The target was the hydrogenase maturation nickel metallochaperone HypA, from the Terrabacteria group.

Target sequence: MHELAAAQDVLKVVLETAQAQRARRVTAISLKVGRLYAIDQIESLIAALASGTIAEGARLEIEAVPGPGLAVESLEVE

Starting antibody Fv, numbered sequentially along each chain: VH: EVQLQQSGPELVKPGASVKVSCKASGYTFTYYAQYWVKQNHGESLEWIAYIQLDTGFTFYNQKFQGKATVTLDKSSSTAFMHLNSLTSEDSAVYYCARFTYFNKFWGQGTLVTVSA VL: QAVVTQESALTTSPGETVTLTCRSSTGAIDAVDSVNWVQEKPDHLFSGLIGVNFDRAPGVPARFSGSLTGDKAVLTITGAQTEDEAIYFCALTYLGVYVFGGGTKLTVL

Predicted complex (target, then binder):
């Protein structure tokens, strides 16, 4: 699995969810990150991809979980 | 006052390499991301790369992977973009920029001319 | 590959309202595309103009406004002034890919 593609999928979900709630900013993203992903790499990629979007600078709260998946648990928005 | 000062123009031959510098002042250099942008002859703009200045993490436009390399010197608050194996298609004005949510601070541009 | 299309040139007069448009080849532009606008003045002087929520960058006059209209992003200059003569780029950020439009050269006569 490629961390870039996974980070892109996370950001897409974040931005679509924020748009549906008519949020002006995303201030935090809570993630569950499975064993198949490098947490530091996922974190760096999401920060880079979010630059120039309403999710720029959002705090990432990461929980390592068993299993292979990567999922957005919740957002904080303004 | 935020300022991004770039190195001067370059005139080089095909196959050569160049190194464009971008010196930051007026803010804490390592707290912000930096972008590099190419302005083509037709005035179109292309994003080249992102560098996270506190970690050195880089993320490249796939088109420029292998062409451009961005590095940093934290002690001098300077980022560098190296372009290799230059062709006439690389002739352009190159910018560094500090992009934020609300504002984009741009360097003055560096003209690179590749001429046989 | 997304292509972002803008009018190549527009001419207006001082005091007129002018509208610049930005379209994506991949479909309608929405908030996920994170549209923003940049101004290039002579001597390669770039500055940010309108951010992704249509907030003006610091110091940008109130005559500049951004919106989404139909399938496109729009920059409106209400009461254009001679100093507004410049090239205006829109840019989209889609999942880390940053795409600029071709730029609109605005002439104010």
């Amino acid at each position: 699995m490629h961390e870039l593609a996974a980070a892109q999928d996370v950001l897409k979900v974040v931005l679509e969810t924020a748009q549906a709630q008519r949020a002006r900013r995303v201030t935090a993203i809570s993630l569950k990150v499975g064993r198949l992903y490098a947490i530091d790499q996922i974190e760096s990629l999401i920060a880079a991809l979010a630059s120039g979007t309403i999710a720029e600078g959002a705090r990432l709260e990461i929980e390592a979980v068993p299993g292979p998946g990567l999922a957005v648990e919740s957002l904080e928005v303004e | 006052e935020v300022q991004l000062q770039q190195s001067g123009p370059e005139l080089v031959k095909p196959g050569a390499s160049v190194k464009v510098s971008c010196k930051a002042s007026g803010y804490t250099f390592t707290y912000y991301a930096q972008y590099w942008v190419k302005q083509n002859h037709g005035e179109s703009l292309e994003w080249i790369a992102y560098i996270q200045l506190d970690t050195g993490f880089t993320f490249y436009n796939q088109k420029f992977q292998g062409k451009a390399t961005v590095t940093l010197d934290k002690s001098s608050s300077t980022a560098f973009m190296h372009l290799n194996s230059l062709t006439s298609e690389d002739s352009a004005v190159y910018y560094c920029a500090r992009f934020t949510y609300f504002n984009k601070f741009w360097g003055q541009g560096t003209l690179v001319t590749v001429s046989a | 590959q997304a292509v972002v299309t803008q009018e190549s040139a527009l001419t207006t007069s001082p005091g007129e309202t002018v509208t610049l448009t930005c379209r994506s080849s991949t479909g309608a532009i929405d908030a996920v595309d994170s549209v923003n606008w940049v101004q290039e003045k002579p001597d390669h002087l770039f500055s940010g103009l309108i951010g992704v929520n249509f907030d003006r960058a610091p110091g940008v006059p109130a005559r500049f406004s951004g919106s989404l209209t139909g399938d496109k992003a729009v920059l409106t200059i209400t009461g254009a002034q001679t100093e507004d003569e410049a090239i205006y780029f829109c840019a989209l950020t889609y999942l880390g890919v940053y795409v600029f439009g071709g730029g609109t050269k605005l002439t104010v006569l």

Nothing here was measured; every structure and outcome is a prediction.

The first mutant changed heavy-chain Gln52 to His, and it was predicted to improve binding. The glutamine, in CDR-H2, had no lasting contact, whereas histidine lay against the target's Ala47 and Ala48. A flat ring plausibly suited the shallow helical surface that these alanines offered. This became the running best.

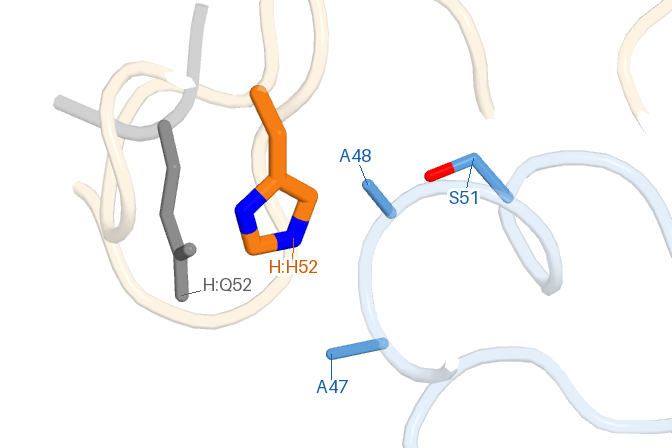
Heavy-chain Gln52 (gray) to His (orange), with the target's Ala47, Ala48 and Ser51 in blue. These views use one predicted model apiece and draw its polar contacts as dashes; the discussion ignores those that don't recur across predictions.

Light-chain Asn53 to Lys, together with light-chain Leu95 to Glu, ranked far lower. Asn53 had hydrogen-bonded to the backbone of the target's Arg24, and Leu95 had rested on its Gln8, Leu11 and Lys12. The mutant could not be placed reliably. A positive charge beside arginine, or a carboxylate on a greasy patch, could each have been responsible.

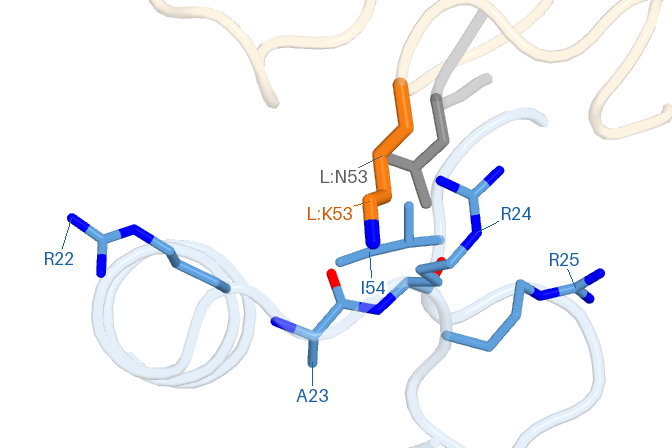
Light-chain Asn53 to Lys, overlaid on the earlier pose, near the target's Arg22, Arg24 and Arg25.

Light-chain Val32 to Ala was expected to hurt. From CDR-L1, valine had covered Leu15, Glu16 and Gln19 on a target helix. Alanine only grazed Leu15, and was probably too small to fill that space.

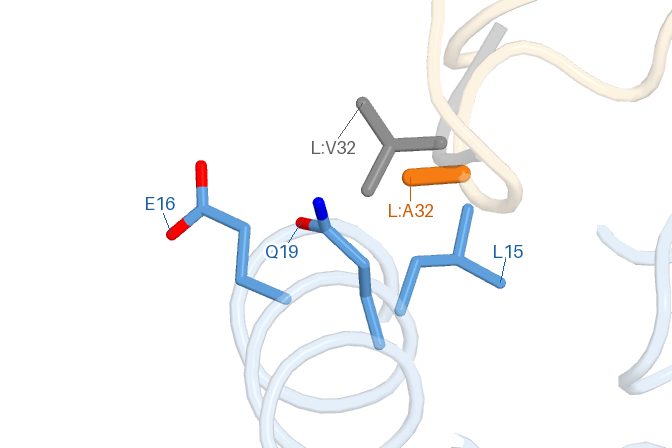
Light-chain Val32 to Ala, with the target's Leu15, Glu16 and Gln19.

Heavy-chain Phe59 to Ile was predicted to impair binding. The ring had leaned on the target's Leu4. With isoleucine no dependable pose emerged, so the cause stayed uncertain.

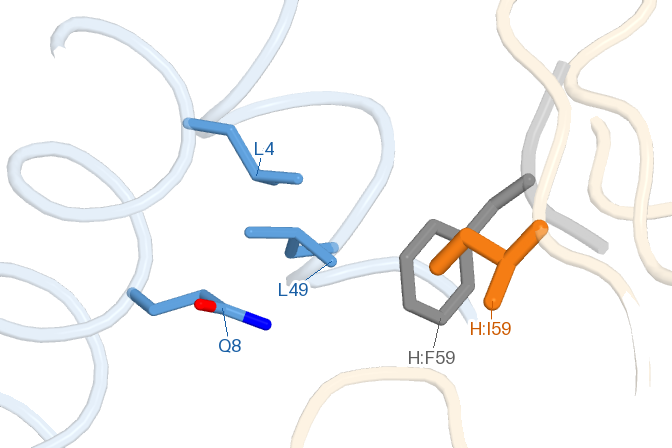
Heavy-chain Phe59 to Ile, with the target's Leu4, Gln8 and Leu49.

The next mutant combined heavy-chain Thr55 to Ser with light-chain Ala31 to Ser and Asp33 to Tyr, and was predicted to be tolerated. Ser31 added a hydrogen bond to the target's Gln19, while Ser55 loosened the contact with its Ser44. Neither residue at position 33 engaged the target. Gains and losses may have cancelled, and the running best stood.

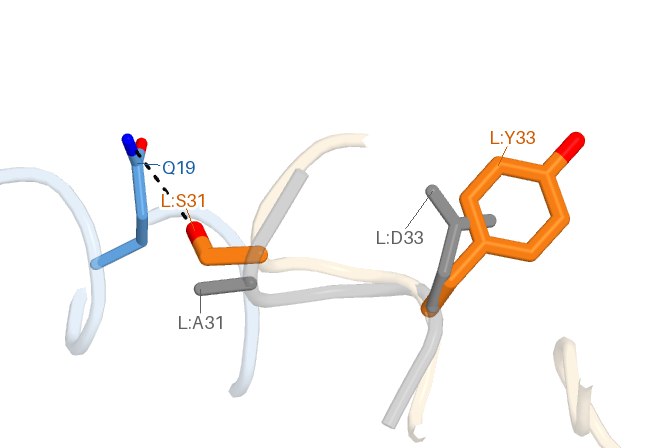
Light-chain Ala31 to Ser and Asp33 to Tyr, with the target's Gln19.

Heavy-chain Tyr31 to Phe and Phe99 to Lys, plus light-chain Ser34 to Gly, were predicted to be harmful. Phe99 had sat against the target's Ser51 and Gly52; lysine gave up Gly52 but hydrogen-bonded to Ser51. Glycine lost the serine's contact with the target's Thr53, and position 31 stayed clear of the interface. The new bonds apparently did not repay the lost packing.

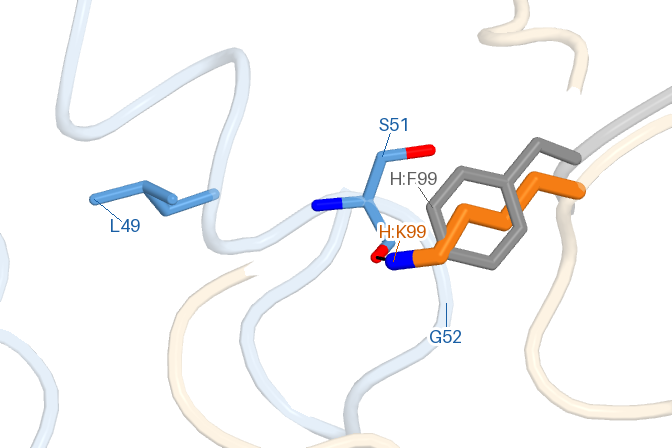
Heavy-chain Phe99 to Lys, with the target's Leu49, Ser51 and Gly52.

Heavy-chain Tyr31 to Trp with light-chain Ser34 to Asp was predicted to be severely damaging. Of the old residues, only Ser34 had a steady contact, with the target's Thr53, and the mutant gave no trustworthy pose. Burying a charge against that loop may have been costly, though the bulky tryptophan could not be excluded.

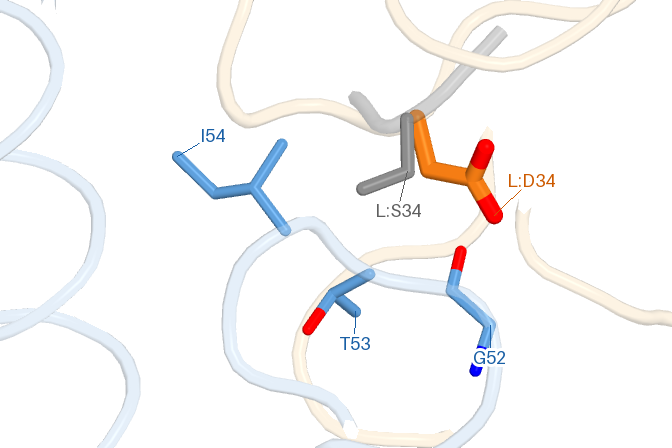
Light-chain Ser34 to Asp, with the target's Gly52, Thr53 and Ile54.

Three heavy-chain mutations, Phe29 to Tyr, Tyr32 to Ser and Phe57 to Val, together ranked far higher. Phe57 had touched the target's Leu45 and Ala48, and valine met Ser44 and Ala48 instead. Nearby, heavy-chain Phe59 gained the target's Ala48 and Leu49, so a smaller neighbour perhaps let CDR-H2 settle onto the helix. Positions 29 and 32 had no stable contact before or after, but may have acted indirectly. All three were carried forward.

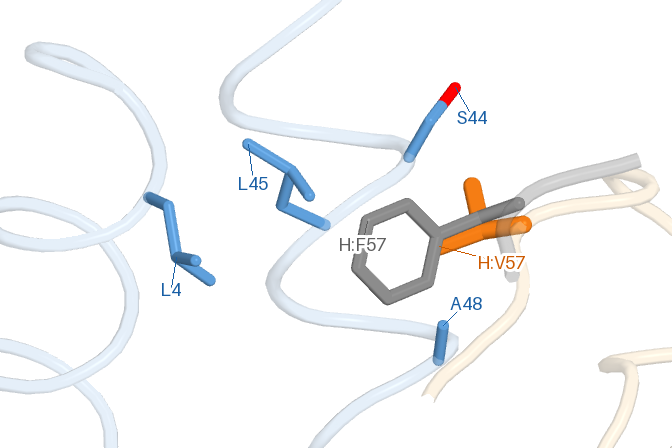
Heavy-chain Phe57 to Val, with the target's Ser44, Leu45 and Ala48.

Changing heavy-chain Tyr31 to Thr, Phe99 to Leu and Tyr101 to Lys was expected to hurt. Thr31 and Leu99 made firmer contacts, with the target's Gly57 and Ser51 respectively. But Tyr101 had lain against the target's Arg25 and bonded through its own backbone to Glu56, and lysine kept neither interaction. Replacing a ring with a positive charge beside arginine was a likely cost.

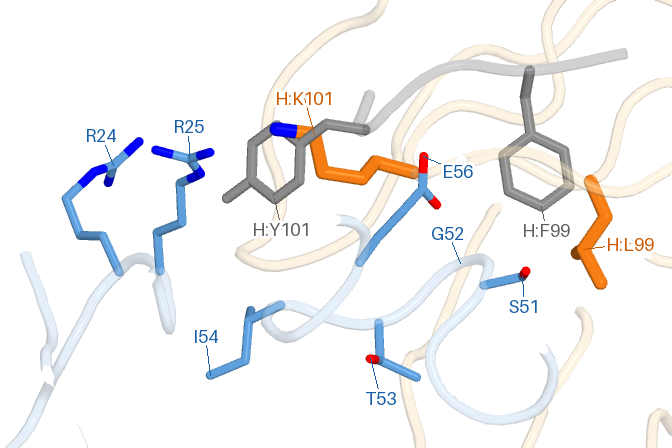
Heavy-chain Tyr101 to Lys and Phe99 to Leu, with the target's Arg25, Ser51 and Glu56.

Light-chain Thr93 to His was predicted to be helpful. Threonine, in CDR-L3, had touched the target's Gly52; histidine hydrogen-bonded to the backbone of its Ser51, which also gained a bond from the backbone of heavy-chain Ala33. A longer polar side chain seemed to suit this loop, and His93 joined the running best.

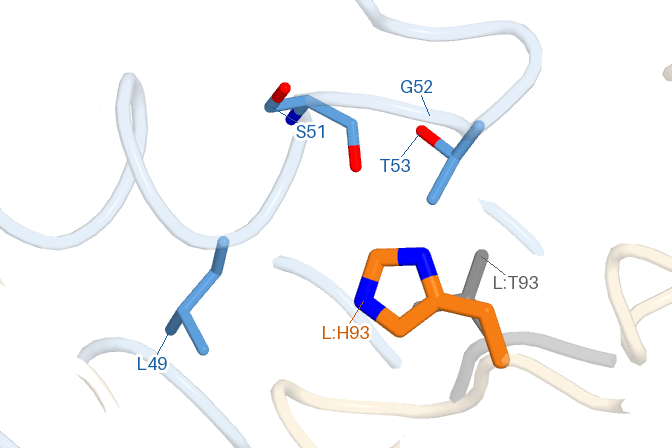
Light-chain Thr93 to His, with the target's Ser51, Gly52 and Thr53.

Heavy-chain Ala33 to Ser and Phe59 to Val were predicted to be harmless as a pair. Ser33, like the alanine, bonded to the target's Ser51. Valine only brushed the target's Leu49, where phenylalanine had covered Leu4, Ala48 and Leu49. The contacts did not explain why that loss cost so little. Neither mutation was kept.

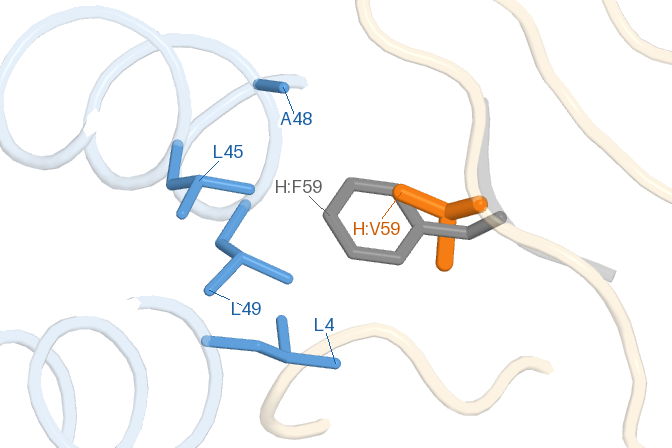
Heavy-chain Phe59 to Val, with the target's Leu4, Ala48 and Leu49.

With heavy-chain Thr100 to Ser, the ranking hardly moved. Both side chains merely skimmed the target's Glu56, so the methyl group probably mattered little. Heavy-chain Ser32 gained a bond to Glu56 as heavy-chain Ala33 lost its bond to the target's Ser51. The running best was unchanged.

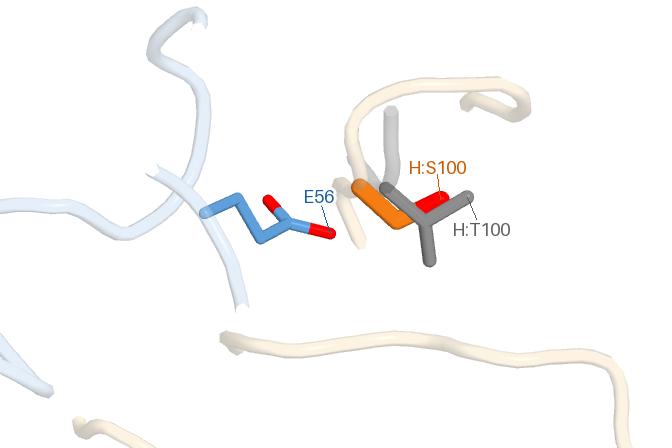
Heavy-chain Thr100 to Ser, with the target's Glu56.

Heavy-chain Lys104 to Ser with light-chain His93 to Asn was predicted to be advantageous. Position 104 had no steady contact either way, and asparagine traded the histidine's hydrogen bond for glancing contact with the target's Ser51, Gly52 and Thr53. Light-chain Ser34 regained Thr53, while light-chain Asn53 let go of the target's Arg24. These shifts offered no clear explanation, but showed that the histidine's bond was dispensable. Both mutations were carried forward.

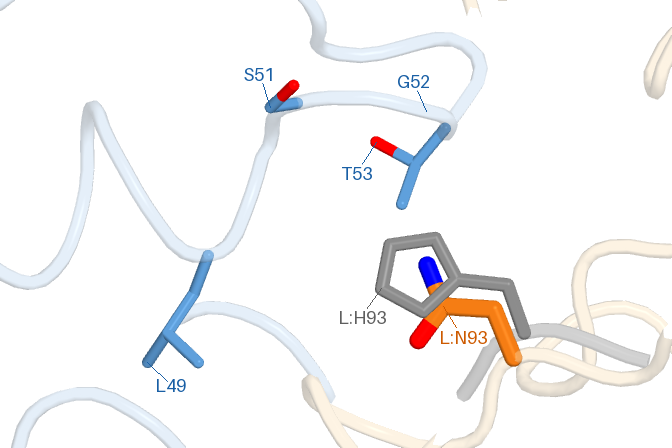
Light-chain His93 to Asn, with the target's Ser51, Gly52 and Thr53.

Heavy-chain Tyr50 to Phe and Phe99 to Tyr, with light-chain Ala31 to Gly, ranked about level with the running best. Removing the Tyr50 hydroxyl cost a bond to the backbone of the target's Ala48, glycine weakened the contact with its Gln19, and position 99 remained marginal. A new bond from light-chain Tyr98 to the target's Ser51 backbone may have compensated. The mutant was set aside.

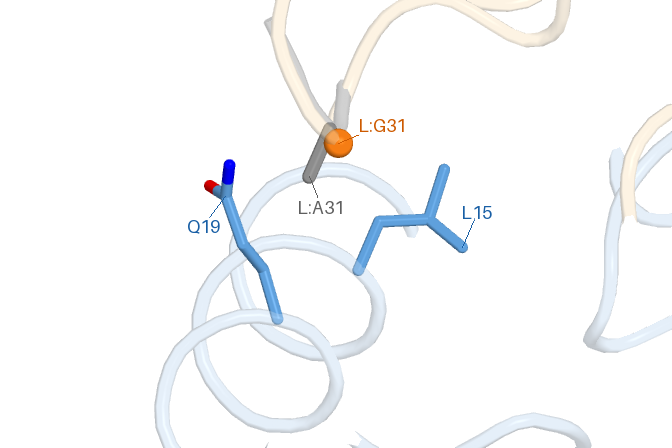
Light-chain Ala31 to Gly, with the target's Leu15 and Gln19.

Light-chain Gly96 to Pro ranked lower. Proline pressed against the target's Leu49, which glycine had scarcely reached, but light-chain Leu95 lost its packing on the target's Gln8 and Lys12. The rigid ring may have bent CDR-L3 and displaced its neighbour.

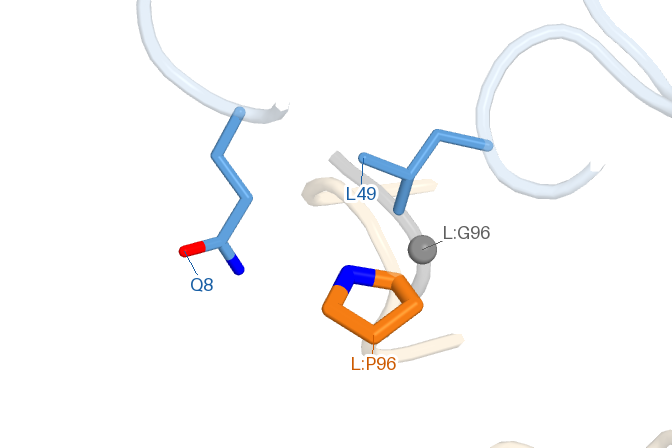
Light-chain Gly96 to Pro, with the target's Gln8 and Leu49.

The best design overall ranked far higher than the start. It carried heavy-chain Phe29 to Tyr, Tyr32 to Ser, Gln52 to His, Phe57 to Val and Lys104 to Ser, with light-chain Thr93 to Asn. In its confidently predicted interface, heavy-chain Tyr29 now hydrogen-bonded to the target's Glu56.

Final sequence: VH: EVQLQQSGPELVKPGASVKVSCKASGYTYTYSAQYWVKQNHGESLEWIAYIHLDTGVTFYNQKFQGKATVTLDKSSSTAFMHLNSLTSEDSAVYYCARFTYFNSFWGQGTLVTVSA VL: QAVVTQESALTTSPGETVTLTCRSSTGAIDAVDSVNWVQEKPDHLFSGLIGVNFDRAPGVPARFSGSLTGDKAVLTITGAQTEDEAIYFCALNYLGVYVFGGGTKLTVL

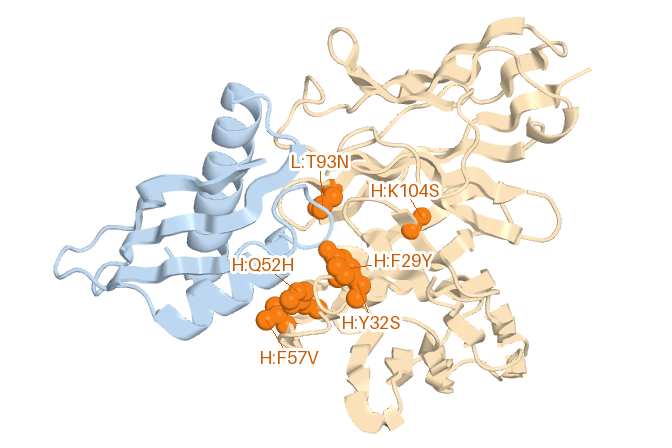
The final complex, with the target pale blue, the binder pale orange and the changed side chains as orange spheres.

So what did this target want? Along its helix from Ser44 to Leu49, the predictions favored histidine at heavy-chain 52 and, within a combined change, a compact valine at 57. Phenylalanine at heavy-chain 59 packed broadly, although valine was tolerated in one pairing. By the target's Arg25 and Glu56 they favored keeping heavy-chain Tyr101, and at its Ser51 to Thr53 loop, neutral polar residues: serine at light-chain 34, and asparagine or histidine at 93. Hydrophobic light-chain Val32 and Leu95 held the target's helix from Gln8 to Glu16, and light-chain Asp55 kept a salt bridge to its Arg24.

The predictions argued against alanine at light-chain 32, proline at light-chain 96 and isoleucine at heavy-chain 59. Every mutant that put a new charge at a contact position also ranked lower, though none tested that charge alone.